Minibinder mutants against the transcriptional regulatory protein AlgQ

Target sequence (bacterial AlgQ): MHTLLIDDQVHSKALPDLITKLLTARQHSLILFQKLAALQQPSAPAAPVPHLLQRFRQTLVDYMALGLFEVFQALEDQPTDSPYRRARDLAQRGYARIARTTQAALAFHDRYDGDLSKVELAELSADLSQLGEQLAERIELEDRIVAAVRKSCDAIAA

Starting binder sequence: MSKLEKKIKEIYEEQEEQAKKLAKLIIKRYGIKDPKKKEKVIKKARKNLEKIAEIMAENLIEEAQ

Predicted structure:
């Protein structure tokens, strides 16, 4: 994740490695999402909502950035006759969904910028539910892209 | 301006705003202080989101046919 930055050497990594980084960042975000969602129940564990919410906001930025700066860029940088052509086509057909779900994630991040000690739990619960629906749509597309990349990797190795 | 042209303009505007926001969040998230590194992040975000906007516009044109 901290290798996302600036250096041209970052974009030279193999697409399967970039997929692994994306899925790792996604998993971190989903774990924190689930912890925050569980805190909306009366028997919630004694964990401070402001701390978990701040960590969730951070992992959400990492997840969105890895998609746009590493995975999708690497797909767009592929030659026209690349073995990853199918994965690129799937991504291109879904960019409206990627853009919409990125906007939802960034809007959530912005809404909870500032003093997290004053967060209203009912509003947080509603916002998490709405964001979760957007993340599910994004994950469905990402899983199809990942499957196409892995299928291409298998074909290359054969 | 036709309805299609207006939608295409909105796509580019929305992606440009998303690129600015994402670059700002990345700079803050990773504590980037060097002005040259900040500019590289901003430029990379604009380039990537402009390419995505171009593809979205092409898809919209295909759907209109």
């Amino acid at each position: 994740m901290h290798t996302l930055l600036i250096d041209d050497q970052v974009h030279s990594k193999a697409l399967p490695d970039l997929i692994t980084k994306l899925l790792t960042a996604r998993q971190h975000s989903l774990i924190l999402f689930q912890k925050l969602a569980a805190l909306q129940q009366p028997s919630a564990p004694a964990a401070p909502v402001p701390h978990l919410l701040q960590r969730f906001r951070q992992t959400l930025v990492d997840y969105m950035a890895l998609g746009l700066f590493e995975v999708f860029q690497a797909l767009e940088d592929q030659p026209t006759d690349s073995p990853y052509r199918r994965a690129r086509d799937l991504a291109q057909r879904g960019y409206a969904r990627i853009a919409r779900t990125t906007q939802a994630a960034l809007a959530f991040h912005d809404r909870y910028d500032g003093d997290l000690s004053k967060v209203e739990l009912a509003e947080l619960s509603a916002d998490l539910s709405q964001l979760g629906e957007q993340l599910a749509e994004r994950i469905e597309l990402e899983d199809r892209i990942v499957a196409a990349v892995r299928k291409s990797c298998d074909a290359i190795a054969a | 301006m036709s309805k299609l042209e207006k939608k295409i303009k909105e796509i580019y505007e929305e992606q440009e705003e998303q690129a600015k926001k994402l670059a700002k969040l990345i700079i803050k998230r990773y504590g980037i202080k060097d002005p040259k590194k900040k500019e590289k992040v901003i430029k990379k975000a604009r380039k990537n989101l402009e390419k995505i906007a171009e593809i979205m516009a092409e898809n919209l044109i295909e759907e209109a046919q």

All structures and binding outcomes described here came from computational prediction, and none was measured.

The first mutant changed binder Lys28 to Arg and Lys44 to Ser. Lys28, in helix 1, had formed a salt bridge with target Asp113, and Lys44, in helix 2, had rested against target Phe69. Introducing the pair was predicted to lower binding greatly, so the starting design remained the parent sequence. Arg28 kept the salt bridge but lay near the like-charged target Arg57, while Ser44 met target Leu5 instead of Phe69. Binder Leu22, Asn48 and Leu49 all lost contact with target Leu68. Looser hydrophobic packing may explain the drop, but neither mutation could be blamed individually.

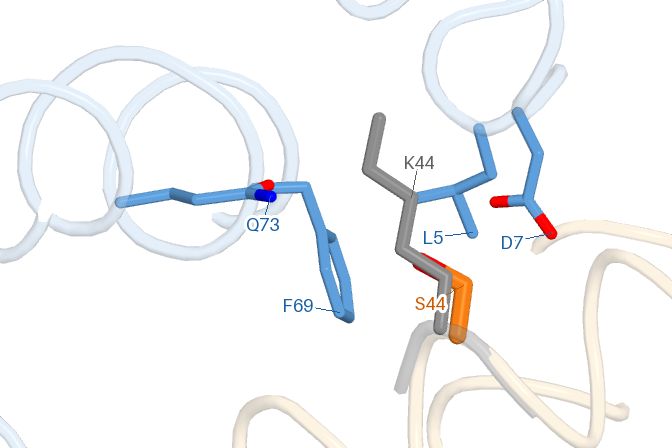
Lys44 to Ser near target Leu5, Asp7, Phe69 and Gln73, with the old side chain gray, the new one orange and target residues blue. These views use one predicted model apiece and draw its polar contacts as dashes; the text counts only contacts that most of the models share.

Binder Leu25 to Ala was combined with Lys44 to Phe. Leu25, in helix 1, had touched target Val61 and His109, and Lys44 had touched target Phe69. On a quick pass, the combination seemed to hurt predicted binding badly, and it was discarded. Ala25 reached only Val61, and Phe44 found no stable partner, despite the possibility of aromatic stacking with Phe69. Binder Gln18 also shifted from target Ala99 and Thr102 to Gln103. This mutant alone could not show which mutation was responsible.

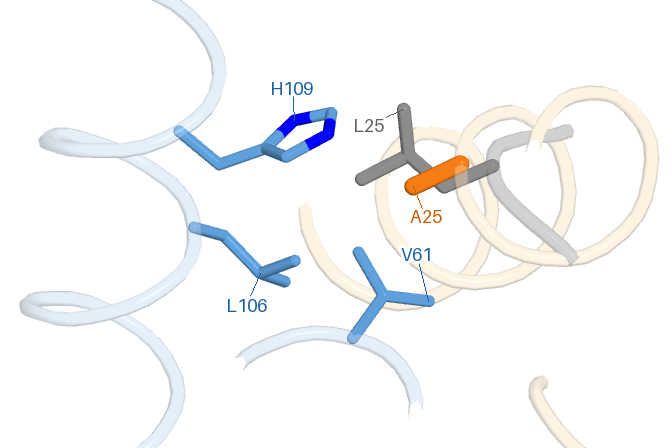
Leu25 to Ala, with target Val61, Leu106 and His109.

Binder Leu49, in helix 2 against target Leu68, was changed to Phe. With this mutation, the target was expected to be held much more weakly, and the parent sequence stayed. Phe49 still touched Leu68, but binder Leu22 no longer did, and Gln18 again moved toward target Gln103. A new salt bridge from binder Lys51 to target Glu76 did not compensate. The ring was probably too bulky for the space where both binder helices met Leu68.

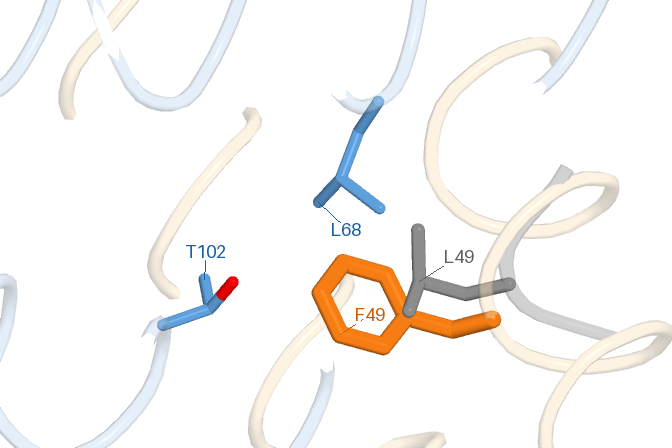
Leu49 to Phe, with target Leu68 and Thr102.

Binder Lys21 to Leu altered a helix 1 residue that had lain against target Leu106 and Asp110 and formed a salt bridge with the latter. Introducing Leu was predicted to lower binding sharply, and it was not kept. The binder could not be placed reliably on the target, so no new contacts could be read. Leucine offers a greasy surface but no partner for a carboxylate, which may have mattered beside Asp110.

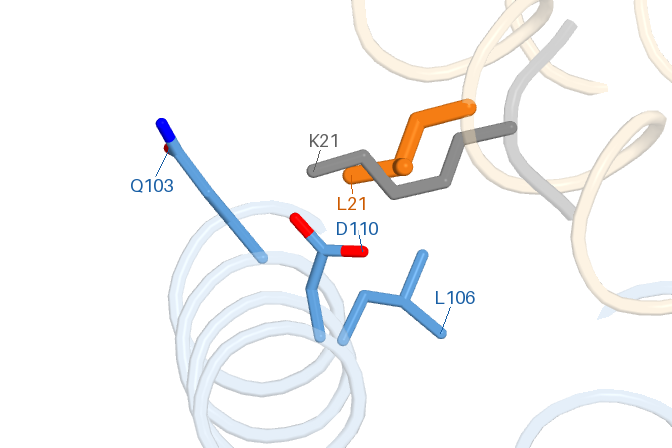
Lys21 to Leu, with target Gln103, Leu106 and Asp110.

Binder Leu22, in helix 1 among target Leu68, Phe69 and Leu106, was changed to Ala. At first look, the mutation seemed to hurt modelled binding severely, and it was dropped. Here too the binder's position was uncertain. A methyl group presumably could not span these hydrophobic residues, suggesting that Leu22 helped anchor the complex.

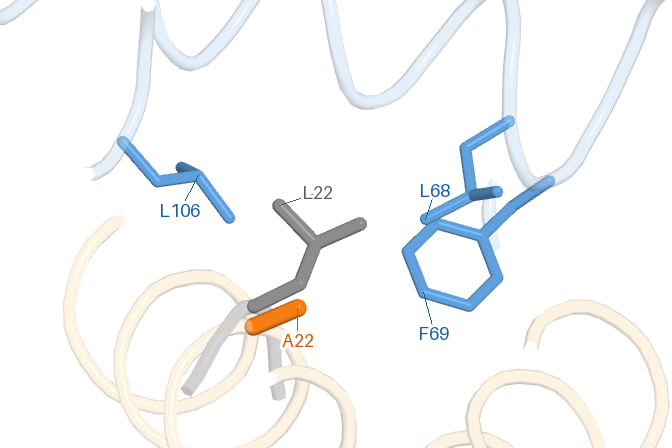
Leu22 to Ala, with target Leu68, Phe69 and Leu106.

Binder Ala45 to Val enlarged a helix 2 residue that had sat against target Phe69. Had Val been adopted, the target would have been held more weakly by prediction, so Ala stayed. Val45 still touched Phe69, but binder Leu22 lost target Leu68. The branched side chain may have wedged the surfaces apart, and valine also suits a helix less well than alanine.

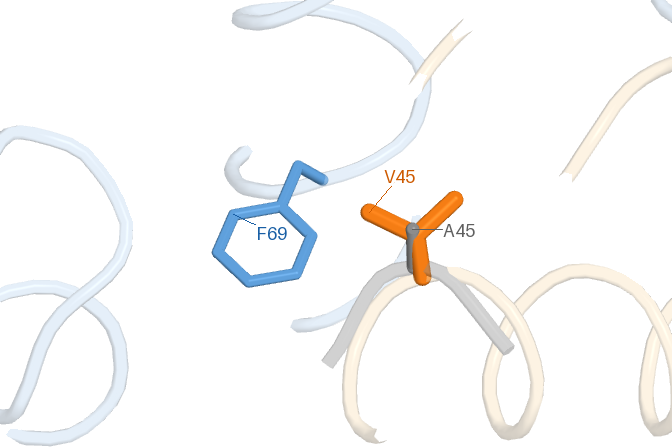
Ala45 to Val, with target Phe69.

Binder Leu25 to Ala was then tested alone, shortening the side chain that had touched target Val61 and His109. Introducing it was predicted to raise binding, and this mutant became the parent sequence. Ala25 kept Val61 and gave up His109. Binder Gln18 traded target Ala99 and Thr102 for Gln103, Lys51 reached target Glu76, and Lys21 drew back from target Leu106. The smaller residue may have let helix 1 settle differently, although similar shifts had accompanied poor outcomes and did not explain the gain. The result also pointed to Lys44 to Phe as the harmful part of the earlier pairing.

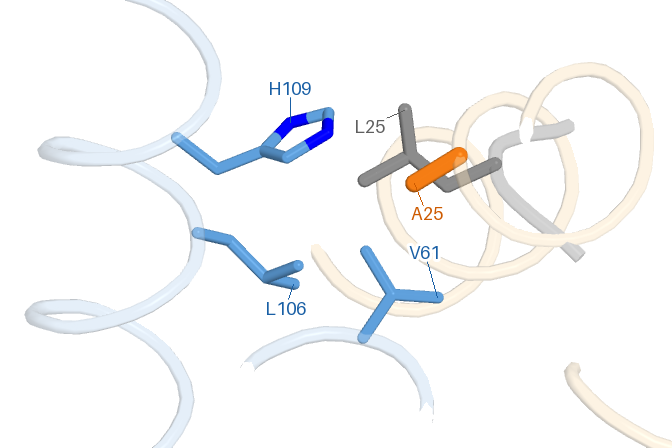
Leu25 to Ala as a single mutation, with target Val61, Leu106 and His109.

Binder Lys28 to Ala was paired with Tyr30 to Phe, both toward the end of helix 1. In the new parent sequence, Lys28 had formed its salt bridge with target Asp113 while lying near target Arg57, and Tyr30 had hydrogen bonded to target Asp62. A quick pass suggested that the pair badly hurt predicted binding, and neither was kept. Ala28 made no lasting contact, and Phe30, lacking the hydroxyl, leaned on target His2. Losing polar links to the aspartates was the likely cost, though each mutation's share was unknown.

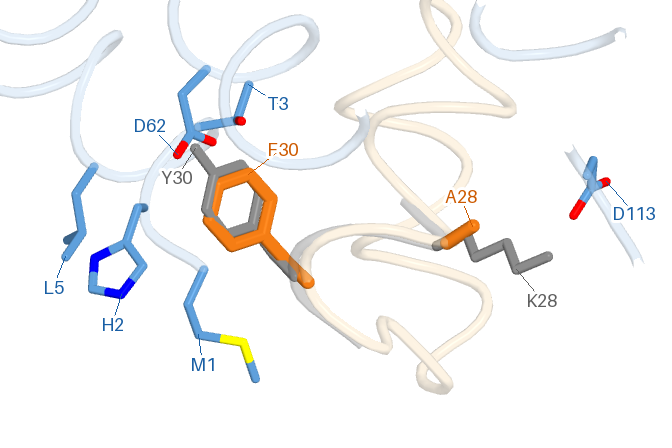
Tyr30 to Phe and Lys28 to Ala, with target Met1, His2, Thr3, Leu5, Asp62 and Asp113.

Binder Lys37 to Glu reversed the charge of a helix 2 residue that had no consistent target contact in the parent sequence. With Glu in place, the target was expected to be held about equally tightly, and the parent sequence was retained. Glu37 only grazed target Ile6. The position was probably too peripheral for its charge to matter much.

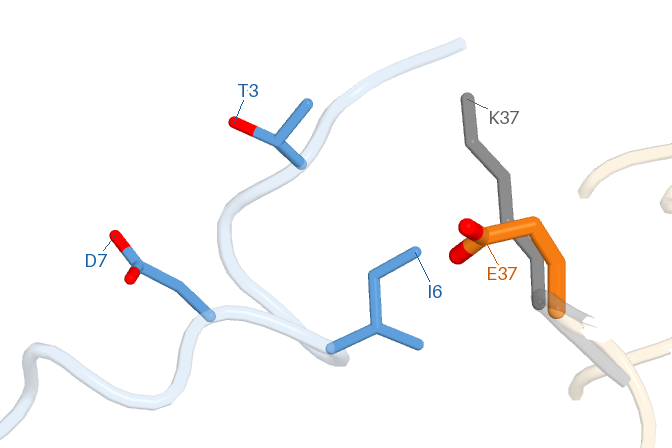
Lys37 to Glu, with target Thr3, Ile6 and Asp7.

Binder Met56, which had stretched from helix 2 across target Tyr95, Ala96 and Ala99, was changed to Ser. Introducing Ser was predicted to lower binding, and it was rejected. Ser56 touched only Ala96 and hydrogen bonded to its backbone, while binder Gln18 regained a hydrogen bond to the Ala99 backbone. These bonds apparently could not replace methionine's coverage of a nonpolar surface.

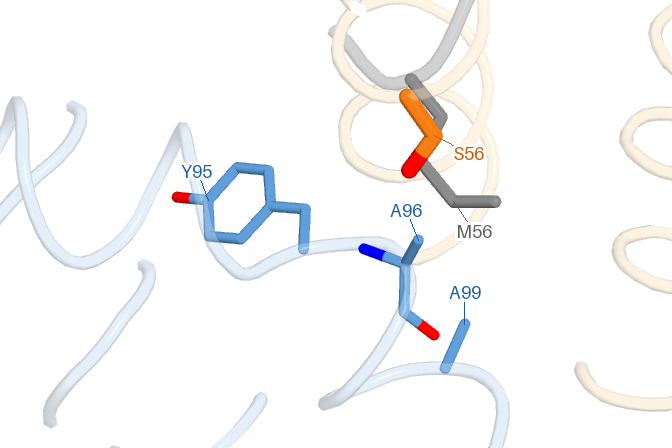
Met56 to Ser, with target Tyr95, Ala96 and Ala99.

Binder Lys21 to Arg was made together with Leu22 to Glu. Lys21 had only brushed target Leu106 and Asp110 in this parent sequence, whereas Leu22 had been seated against target Phe69 and Leu106. On first inspection, the pair seemed to hurt computed binding severely, and it was discarded. No dependable binding arrangement emerged. Burying a carboxylate among hydrophobic residues would be costly, which fitted the earlier result with Ala22, but a contribution from Arg21 could not be excluded.

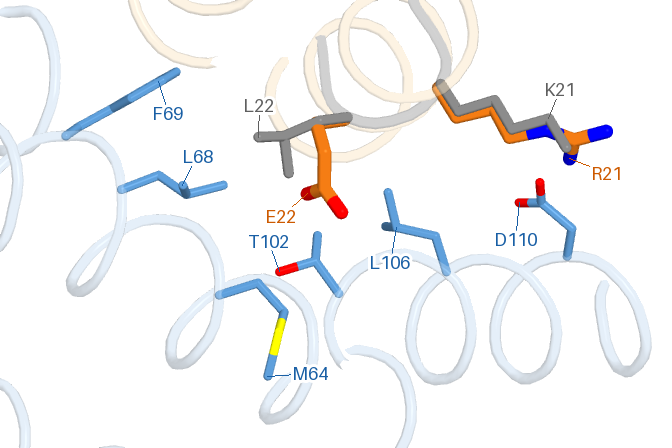
Leu22 to Glu and Lys21 to Arg, laid onto the parent sequence's pose, with target Met64, Leu68, Phe69, Thr102, Leu106 and Asp110.

Binder Gln18, in helix 1 against target Gln103, was changed to Leu. With this mutation adopted, the target was predicted to be held more tightly, and the mutant became the parent sequence. Leu18 touched Ala99, Thr102 and Gln103 together, and binder Leu22 regained target Leu68. Glutamine had alternated between these partners in earlier models. Leucine probably fitted their methyl and methylene groups better, with no amide needing a hydrogen bond.

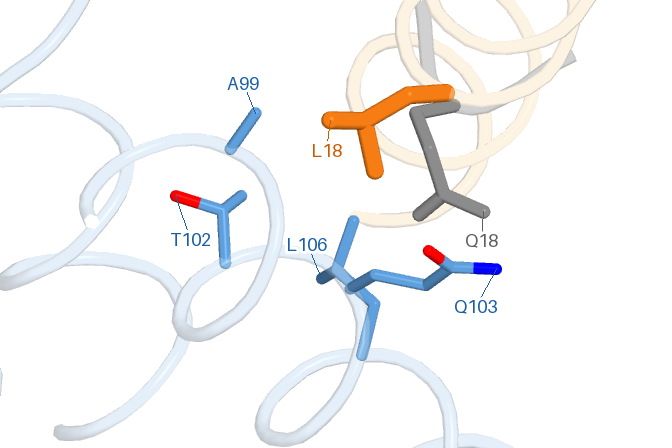
Gln18 to Leu, with target Ala99, Thr102, Gln103 and Leu106.

Binder Glu62 to Leu changed a residue late in helix 2 that had no regular target partner. Introducing Leu was predicted to leave binding essentially intact, and the mutation was not carried forward. Leu62 also stayed clear of the target, so the added hydrophobic surface presumably had nothing to bury against.

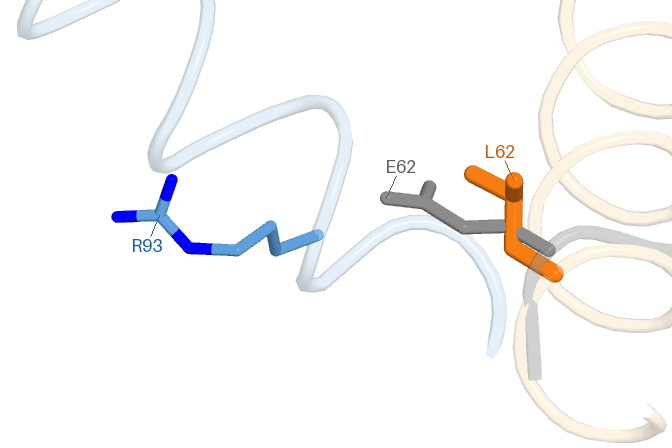
Glu62 to Leu, with target Arg93.

Binder Gln15 to Met was combined with Ile52 to Lys. Gln15, in helix 1, had skimmed target Ala99, and Ile52, in helix 2, had rested on target Tyr95. On a quick pass, the pair seemed to help predicted binding, and both entered the parent sequence. Met15 settled against Ala99. Lys52 kept Tyr95, reached target Leu68 and formed a salt bridge with target Glu76. Binder Asn48 gained target Phe69 and Ile55 gained Glu76, while the contacts of Leu22 with Leu68, Ile26 with Ala65 and Ala45 with Phe69 were lost. Lysine's hydrocarbon stem and charged tip plausibly suited this mixed surface, and methionine the nonpolar Ala99, but neither mutation was tested alone.

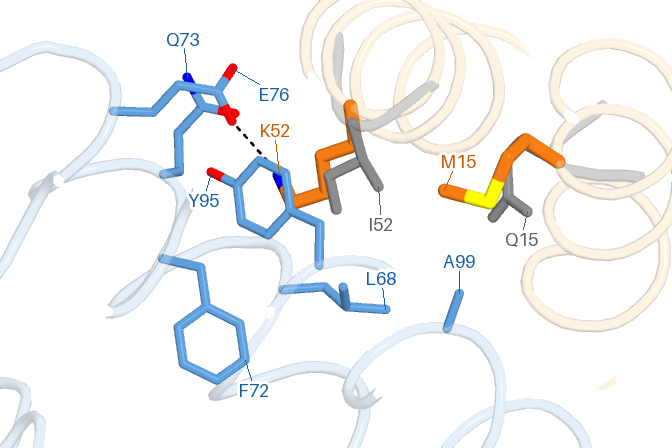
Ile52 to Lys and Gln15 to Met, with target Leu68, Phe72, Gln73, Glu76, Tyr95 and Ala99.

Binder Leu22 to Trp was paired with Lys44 to Trp. Both old residues had touched target Phe69, and Leu22 had also touched target Leu106. Had the pair been adopted, the modelled hold on the target would have been weaker, so the parent sequence stood. Trp22 kept those partners and hydrogen bonded to the target Ala65 backbone. Trp44 reached target Leu4, Leu5 and Leu66 and hydrogen bonded to Gln73. However, binder Ala25 lost target Val61, Ile26 lost Phe69, and Asn48 lost its hydrogen bond to the Leu68 backbone. One or both rings may have pushed the binder out of its earlier fit.

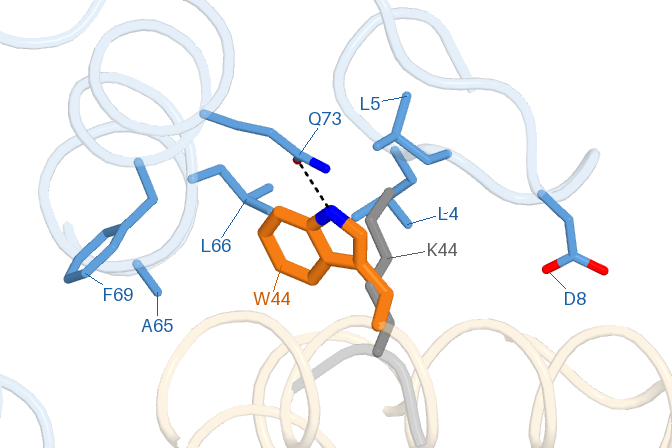
Lys44 to Trp, with target Leu4, Leu5, Asp8, Ala65, Leu66, Phe69 and Gln73.

Binder Lys51, in helix 2 and only lightly touching target Glu76, was changed to Arg. Introducing Arg was predicted to leave binding about where it was, and Lys was retained. Arg51 met Glu76 just as lightly, and new contacts from binder Ile26 to target Leu5 and Lys37 to target Ile6 brought no clear benefit. Exchanging positive side chains at this margin probably changed little.

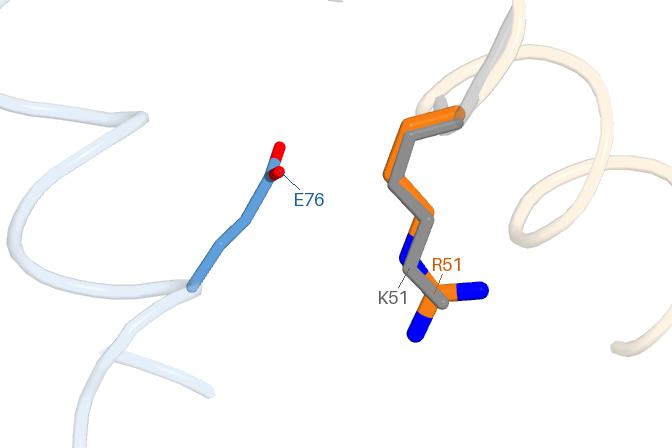
Lys51 to Arg, with target Glu76.

The best design overall carried Gln15 to Met, Gln18 to Leu, Leu25 to Ala and Ile52 to Lys. It had a confidently modelled interface and was predicted to bind far better than the starting design.

Final binder sequence: MSKLEKKIKEIYEEMEELAKKLAKAIIKRYGIKDPKKKEKVIKKARKNLEKKAEIMAENLIEEAQ

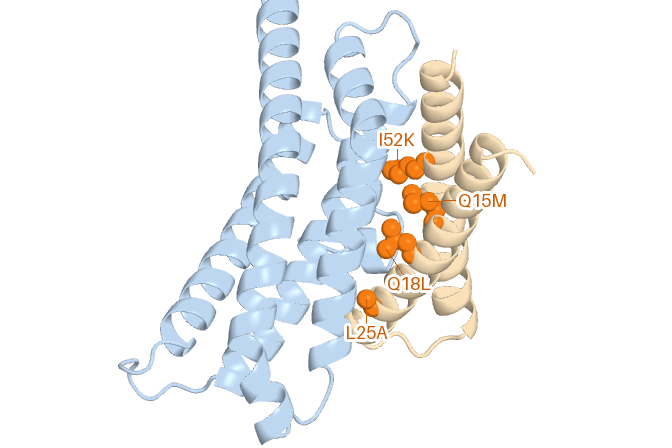
The whole final complex, with the target pale blue, the binder pale orange and the side chains that differ from the start as orange spheres.

The predictions favored a closely fitted hydrophobic center around target Leu68, Phe69 and Leu106, with Leu at binder positions 22 and 49, Ile26 alongside, and small residues at 25 and 45. The target surface from Tyr95 to Gln103 suited nonpolar side chains, namely binder Leu18 and Met56. Met15 and Lys52, the latter reaching target Glu76, were supported only as a pair.

Around that center, the favored design linked binder Lys28 to target Asp113, Arg29 and Tyr30 to Asp62, Asn48 to Gln73 and the Leu68 backbone, and Asn59 to the Gln92 backbone, although none of these binder residues was mutated alone. Every mutant that replaced Lys21 or Lys44 fared worse, while the substitutions at 37, 51 and 62 made little difference. The predictions argued against extra bulk near Leu68 and Phe69, shrinking Leu22 or Met56, and mutants that placed a charge in the center or removed polar links to the target's aspartates.